How does a small helical protein hold on to a surface where water-shy side chains lie right beside charged ones? It has to cover the greasy parts without stranding a charge away from water. That is the problem posed by this site on a glutathione S-transferase UstS-like C-terminal domain-containing protein from Hypocreales.

The target sequence is: MDSYKIADILEEKHPEPSIPLNTPVQLKFRELLIPFMGALTPIYVPGVAQRLLGDESVDYFRTTRHKDLGMPLDDYGKQKAPGAFERAEPFALAITALLNETPSGPFFLGDSVSYTDIIWAAILLFFKRLGNDHYEEVLRRTGDAEAHVRLLDALSPWTGRDD

The starting design, a 92-residue minibinder, is: MSESEEEEEEEEERKFEELMQGIAKAIVKLLFRASEEEDREERKRLYSEAQELLVDAMELAMARGPEQMFNFFEIMEKAMREERREREEERQ

Every structure and binding effect described here is computed, and nothing has been measured. Each mutant is made from the best design so far, called the incumbent, and compared with it.

Where does the E59D mutant land relative to the starting design? Far below it in predicted binding. E59, in the binder's second helix, lies against target L52 and F126 and forms a salt bridge with target R129. Aspartate keeps the charge but is one carbon shorter, so it may be unable to do both jobs. The mutant cannot be placed reliably on the target, which leaves that explanation an inference. E59 stays.

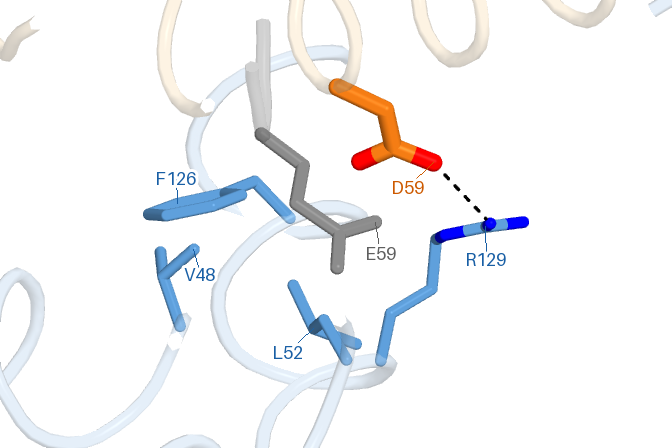
E59D beside target V48, L52, F126 and R129, with the old side chain gray, the new one orange and the target's residues blue. Each close-up shows one of several predicted models, with close polar atoms joined by dashes; the discussion ignores those that don't recur across predictions.

What effect does M62Q have on binding? An unfavourable one: predicted binding suffers. In the second helix, M62 nestles among target M37, Y44, I123 and F126, whereas glutamine keeps only Y44. The two side chains are similar in size, so the likely trouble is a polar amide in oily surroundings. The methionine is kept.

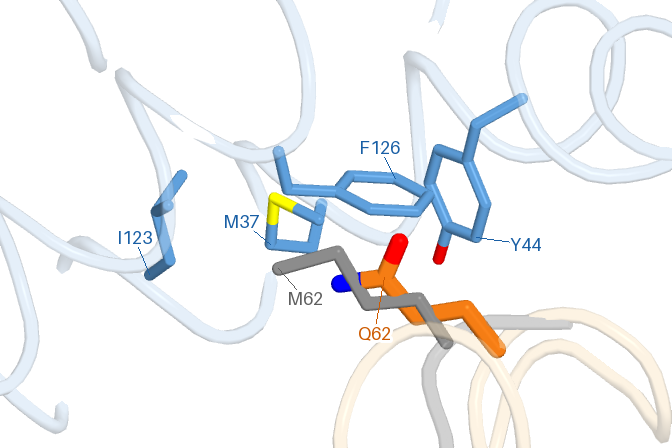
M62Q with target M37, Y44, I123 and F126.

Does the M58N mutant outperform the incumbent? No, it is predicted to underperform by a wide margin. M58, one helical turn from binder M62, rests on target A122 and I123. With asparagine there is no trustworthy bound arrangement to inspect, but a shorter, polar side chain would plausibly leave that hydrophobic patch poorly covered. The starting design remains the incumbent.

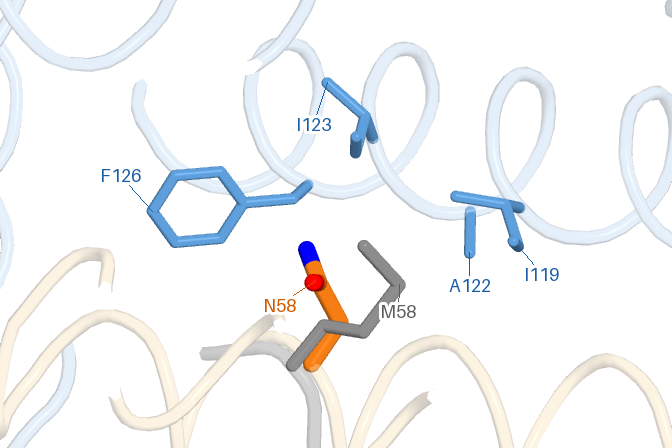
M58N with target I119, A122, I123 and F126.

Does E18K make the binder hold the target better? Yes, predicted binding goes up. Position 18 lies in the binder's first helix, and neither glutamate nor lysine makes a lasting contact with the target, so the contacts do not explain the gain. The charge reversal might act on the binder's own helix or through longer-range electrostatics. E18K is carried forward.

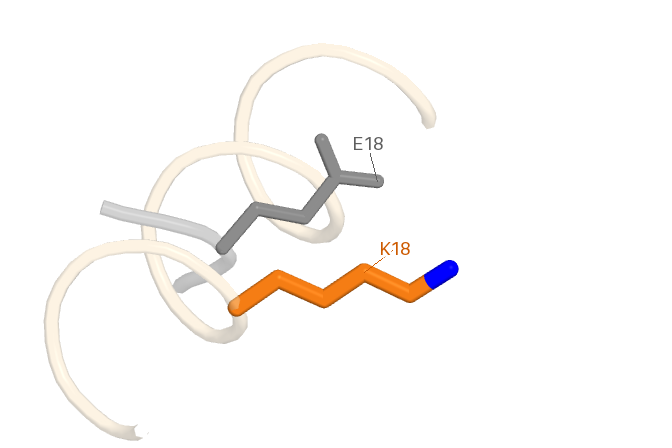
E18K, with no target residue near enough to be drawn.

Up, down or flat: how does F70W/R84Q affect binding? Up, and by a lot in the prediction. Both mutations are in the third helix. In the incumbent, F70 touches target I34 and M37, and the larger tryptophan covers L33 as well. R84 forms a salt bridge with target E11 and a hydrogen bond to the backbone of I19; glutamine gives up both and only grazes target E16 and S18. Elsewhere, binder P66 now meets target R65, and binder R81 meets target L21.

Broader hydrophobic coverage is a reasonable explanation, but the mutations arrive together and neither can be credited alone. Both join E18K in the incumbent.

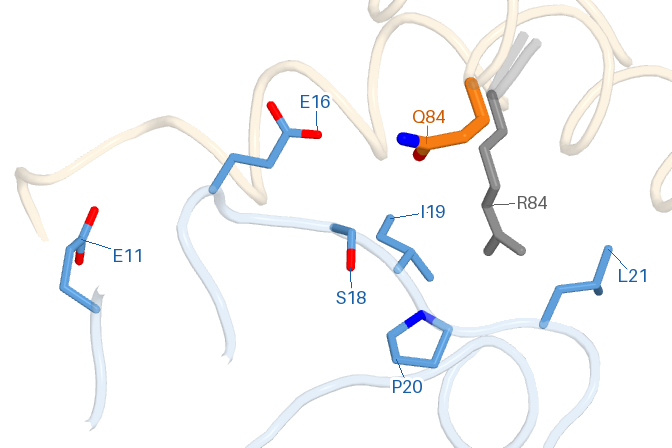
R84Q with target E11, E16, S18, I19, P20 and L21.

Gain, loss or no change from Q51L? A predicted gain. Q51, in the second helix, only brushes target I118, A121, A122 and L125. Leucine settles against all of them and adds L155, although binder L54 loses its contact with target I118. A branched hydrocarbon probably suits this nonpolar hollow better than an amide that must shed water to enter it. Q51L is carried forward.

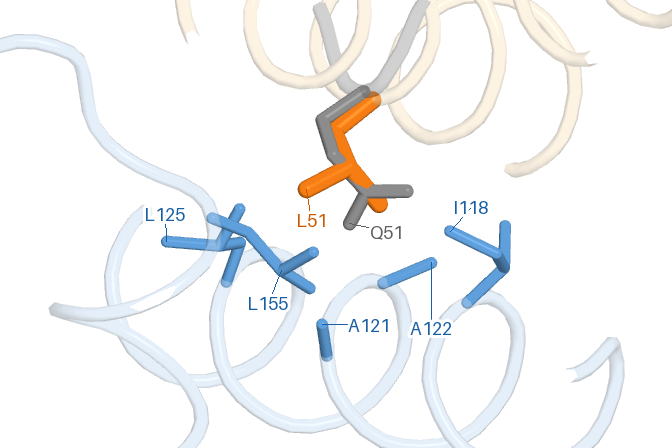
Q51L with target I118, A121, A122, L125 and L155.

Where does the Y47F mutant land relative to the incumbent? On par, as modelled. Y47, in the second helix, leans on target V113, I118 and L155, and phenylalanine keeps these while adding I19. The ring seems to supply the packing, with little owed to the hydroxyl. The incumbent retains its tyrosine.

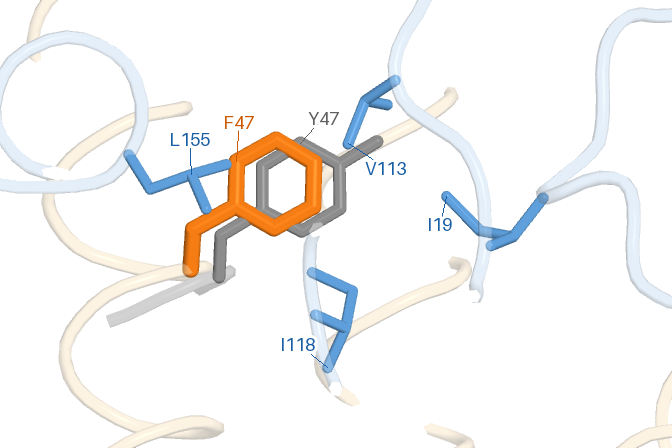
Y47F with target I19, V113, I118 and L155.

What is the effect of L51E? Unfavourable: binding is expected to weaken. Of leucine's hydrophobic contacts with target I118, A121, A122, L125 and L155, glutamate preserves only I118. It adds a hydrogen bond to the backbone of target A122, and binder K44 picks up target P157, but these apparently cannot repay the lost packing and the cost of a charge in a greasy spot. Leucine, which fares better here than either glutamine or glutamate, stays.

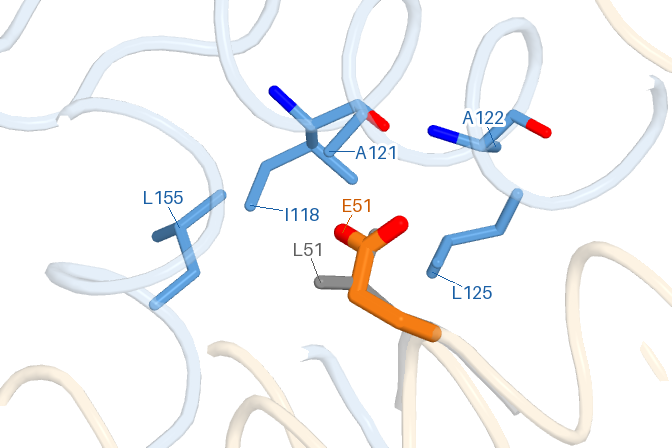
L51E with target I118, A121, A122, L125 and L155.

Does the R87V mutant outperform the incumbent? No, they are predicted to perform alike. R87, late in the third helix, just skims target P17, and valine has no persistent partner. There seems to be little to lose here, and a new contact between binder K44 and target P157 brings no evident benefit. R87V is not adopted.

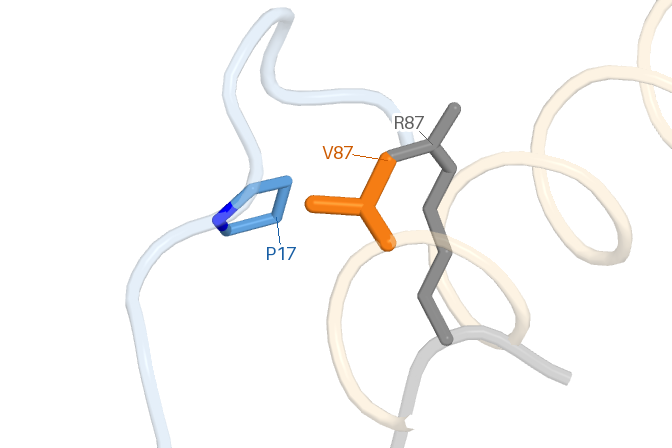
R87V with target P17.

Does E52D improve the binder's grip? No, computed binding stays about the same. E52, in the second helix, forms a salt bridge with target R129. Aspartate maintains it and adds a backbone hydrogen bond with the same residue. The shortening that is so costly at binder position 59 is tolerated here, perhaps because the charge still reaches and there is no hydrophobic packing to sacrifice. E52 remains.

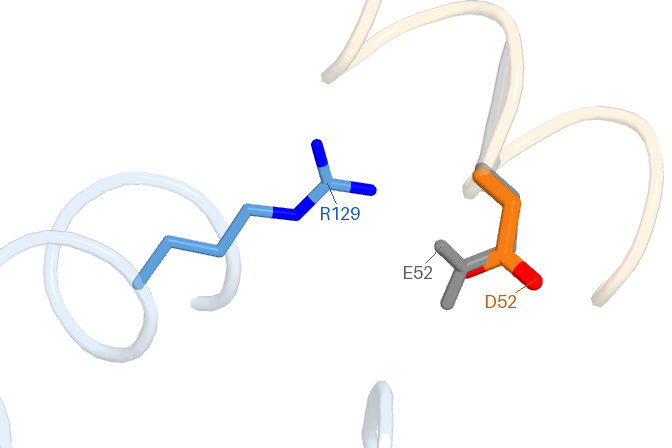
E52D with target R129.

Is binding up, down or flat with Q84K? Flat, by prediction. In the incumbent, this third-helix glutamine makes only glancing contact with target P17, and lysine finds no steady partner. Restoring a positive charge does not restore the salt bridge that arginine makes with target E11. Q84 is kept.

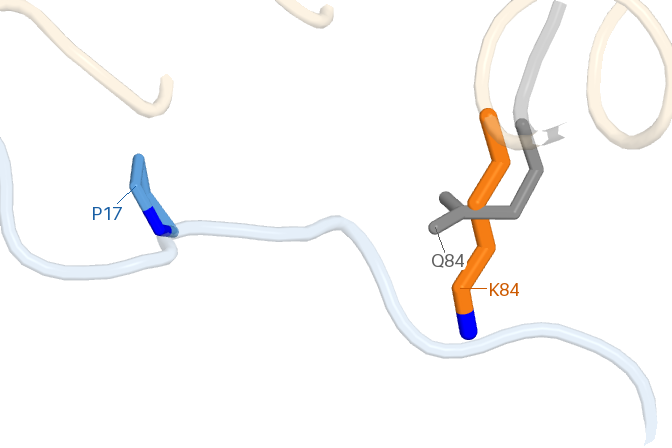
Q84K with target P17.

Gain, loss or no change from R81E? No predicted change. Arginine and glutamate both lie against target L21 from the third helix. Since opposite charges serve equally well, the contact probably relies on the hydrocarbon stem of the side chain. The incumbent stands.

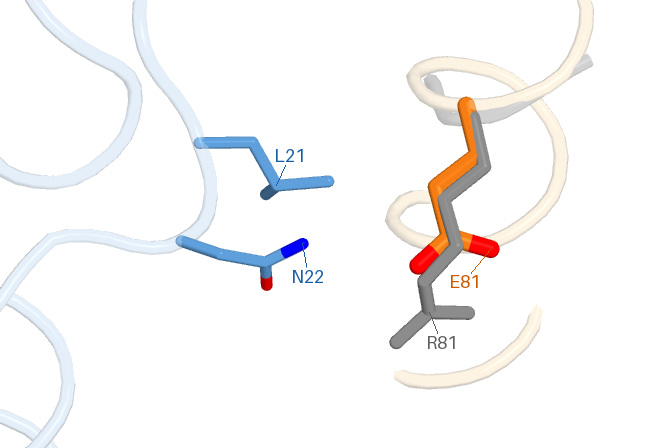
R81E with target L21 and N22.

Where does the S35A mutant fall against the incumbent? Level with it in modelled binding. S35, in the first helix, touches target P17, while alanine touches S18 and I19 instead. This looks like an even trade along the same target loop, and the serine stays.

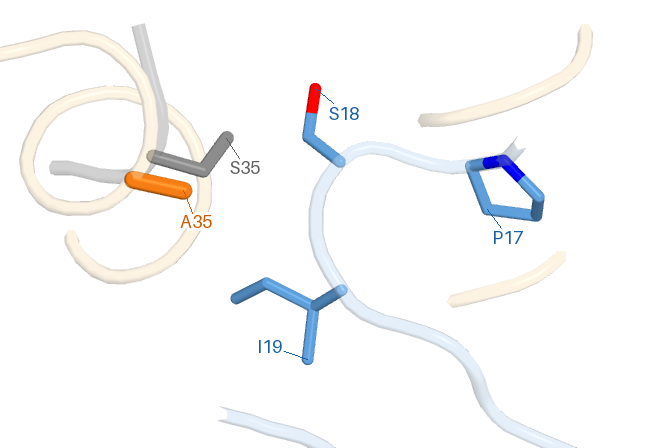
S35A with target P17, S18 and I19.

How is the effect of E36P best described? As neutral: predicted binding is essentially unaltered. Glutamate and proline both contact target P17, and the mutant adds contacts from binder F32 to target P17 and from binder K44 to target P157. Proline often disrupts a helix, but may be tolerated this near the end of the first one. It is not carried forward.

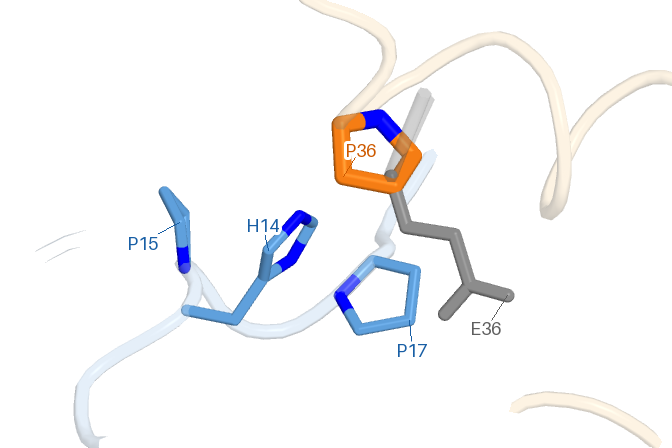
E36P with target H14, P15 and P17.

Does the R40E mutant outperform the incumbent? No, the two are expected to bind alike. Neither side chain at this position, early in the second helix, engages the target consistently, which may be why reversing the charge matters so little. Binder K44 gains contacts with target L155 and P157 without apparent advantage, and R40 stays.

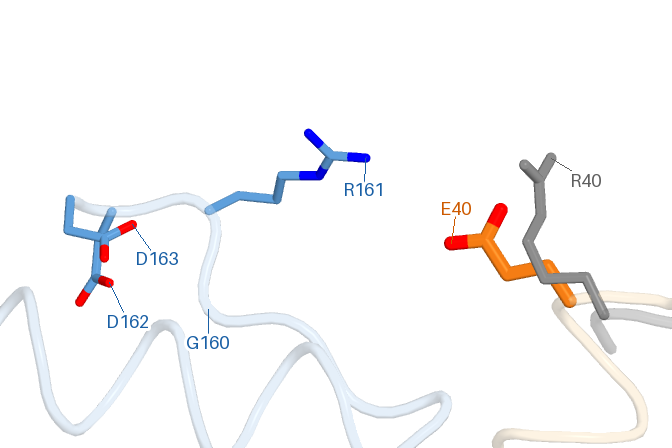
R40E with target G160, R161, D162 and D163.

Which design comes out best overall? The one carrying E18K/Q51L/F70W/R84Q, which is predicted to bind far better than the starting design and has a confidently modelled interface.

Its sequence is: MSESEEEEEEEEERKFEKLMQGIAKAIVKLLFRASEEEDREERKRLYSEALELLVDAMELAMARGPEQMWNFFEIMEKAMREEQREREEERQ

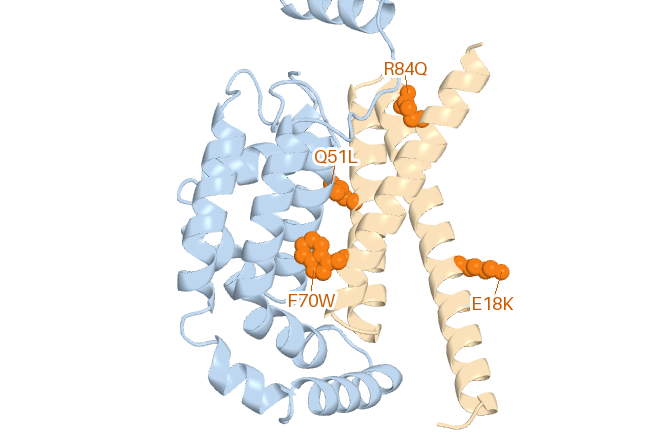
The whole final complex, with the target pale blue, the binder pale orange and the side chains that differ from the start shown as orange spheres.

So what does this target want from a binder? The predictions favour a hydrophobic face centred on the binder's second helix. That means leucine at 51 for the hollow around target I118, L125 and L155, and long nonpolar side chains such as methionine at 58 and 62 for the surface running from target A122 and F126 to Y44. Either tyrosine or phenylalanine serves at binder position 47. Beside this face, acidic binder residues 52, 56 and 59 pair with target R129; position 59 favours the full reach of glutamate, while 52 accepts either acid.

On the third helix, the predictions favour tryptophan at 70, over target L33, I34 and M37, in combination with glutamine at 84. They also prefer lysine to glutamate at binder position 18, for reasons the contacts do not reveal. The mutations tried at binder positions 35, 36, 40, 81 and 87 make little difference. What the predictions warn against is shortening the acid at 59, or putting polar or charged groups into the hydrophobic face formed by 51, 58 and 62.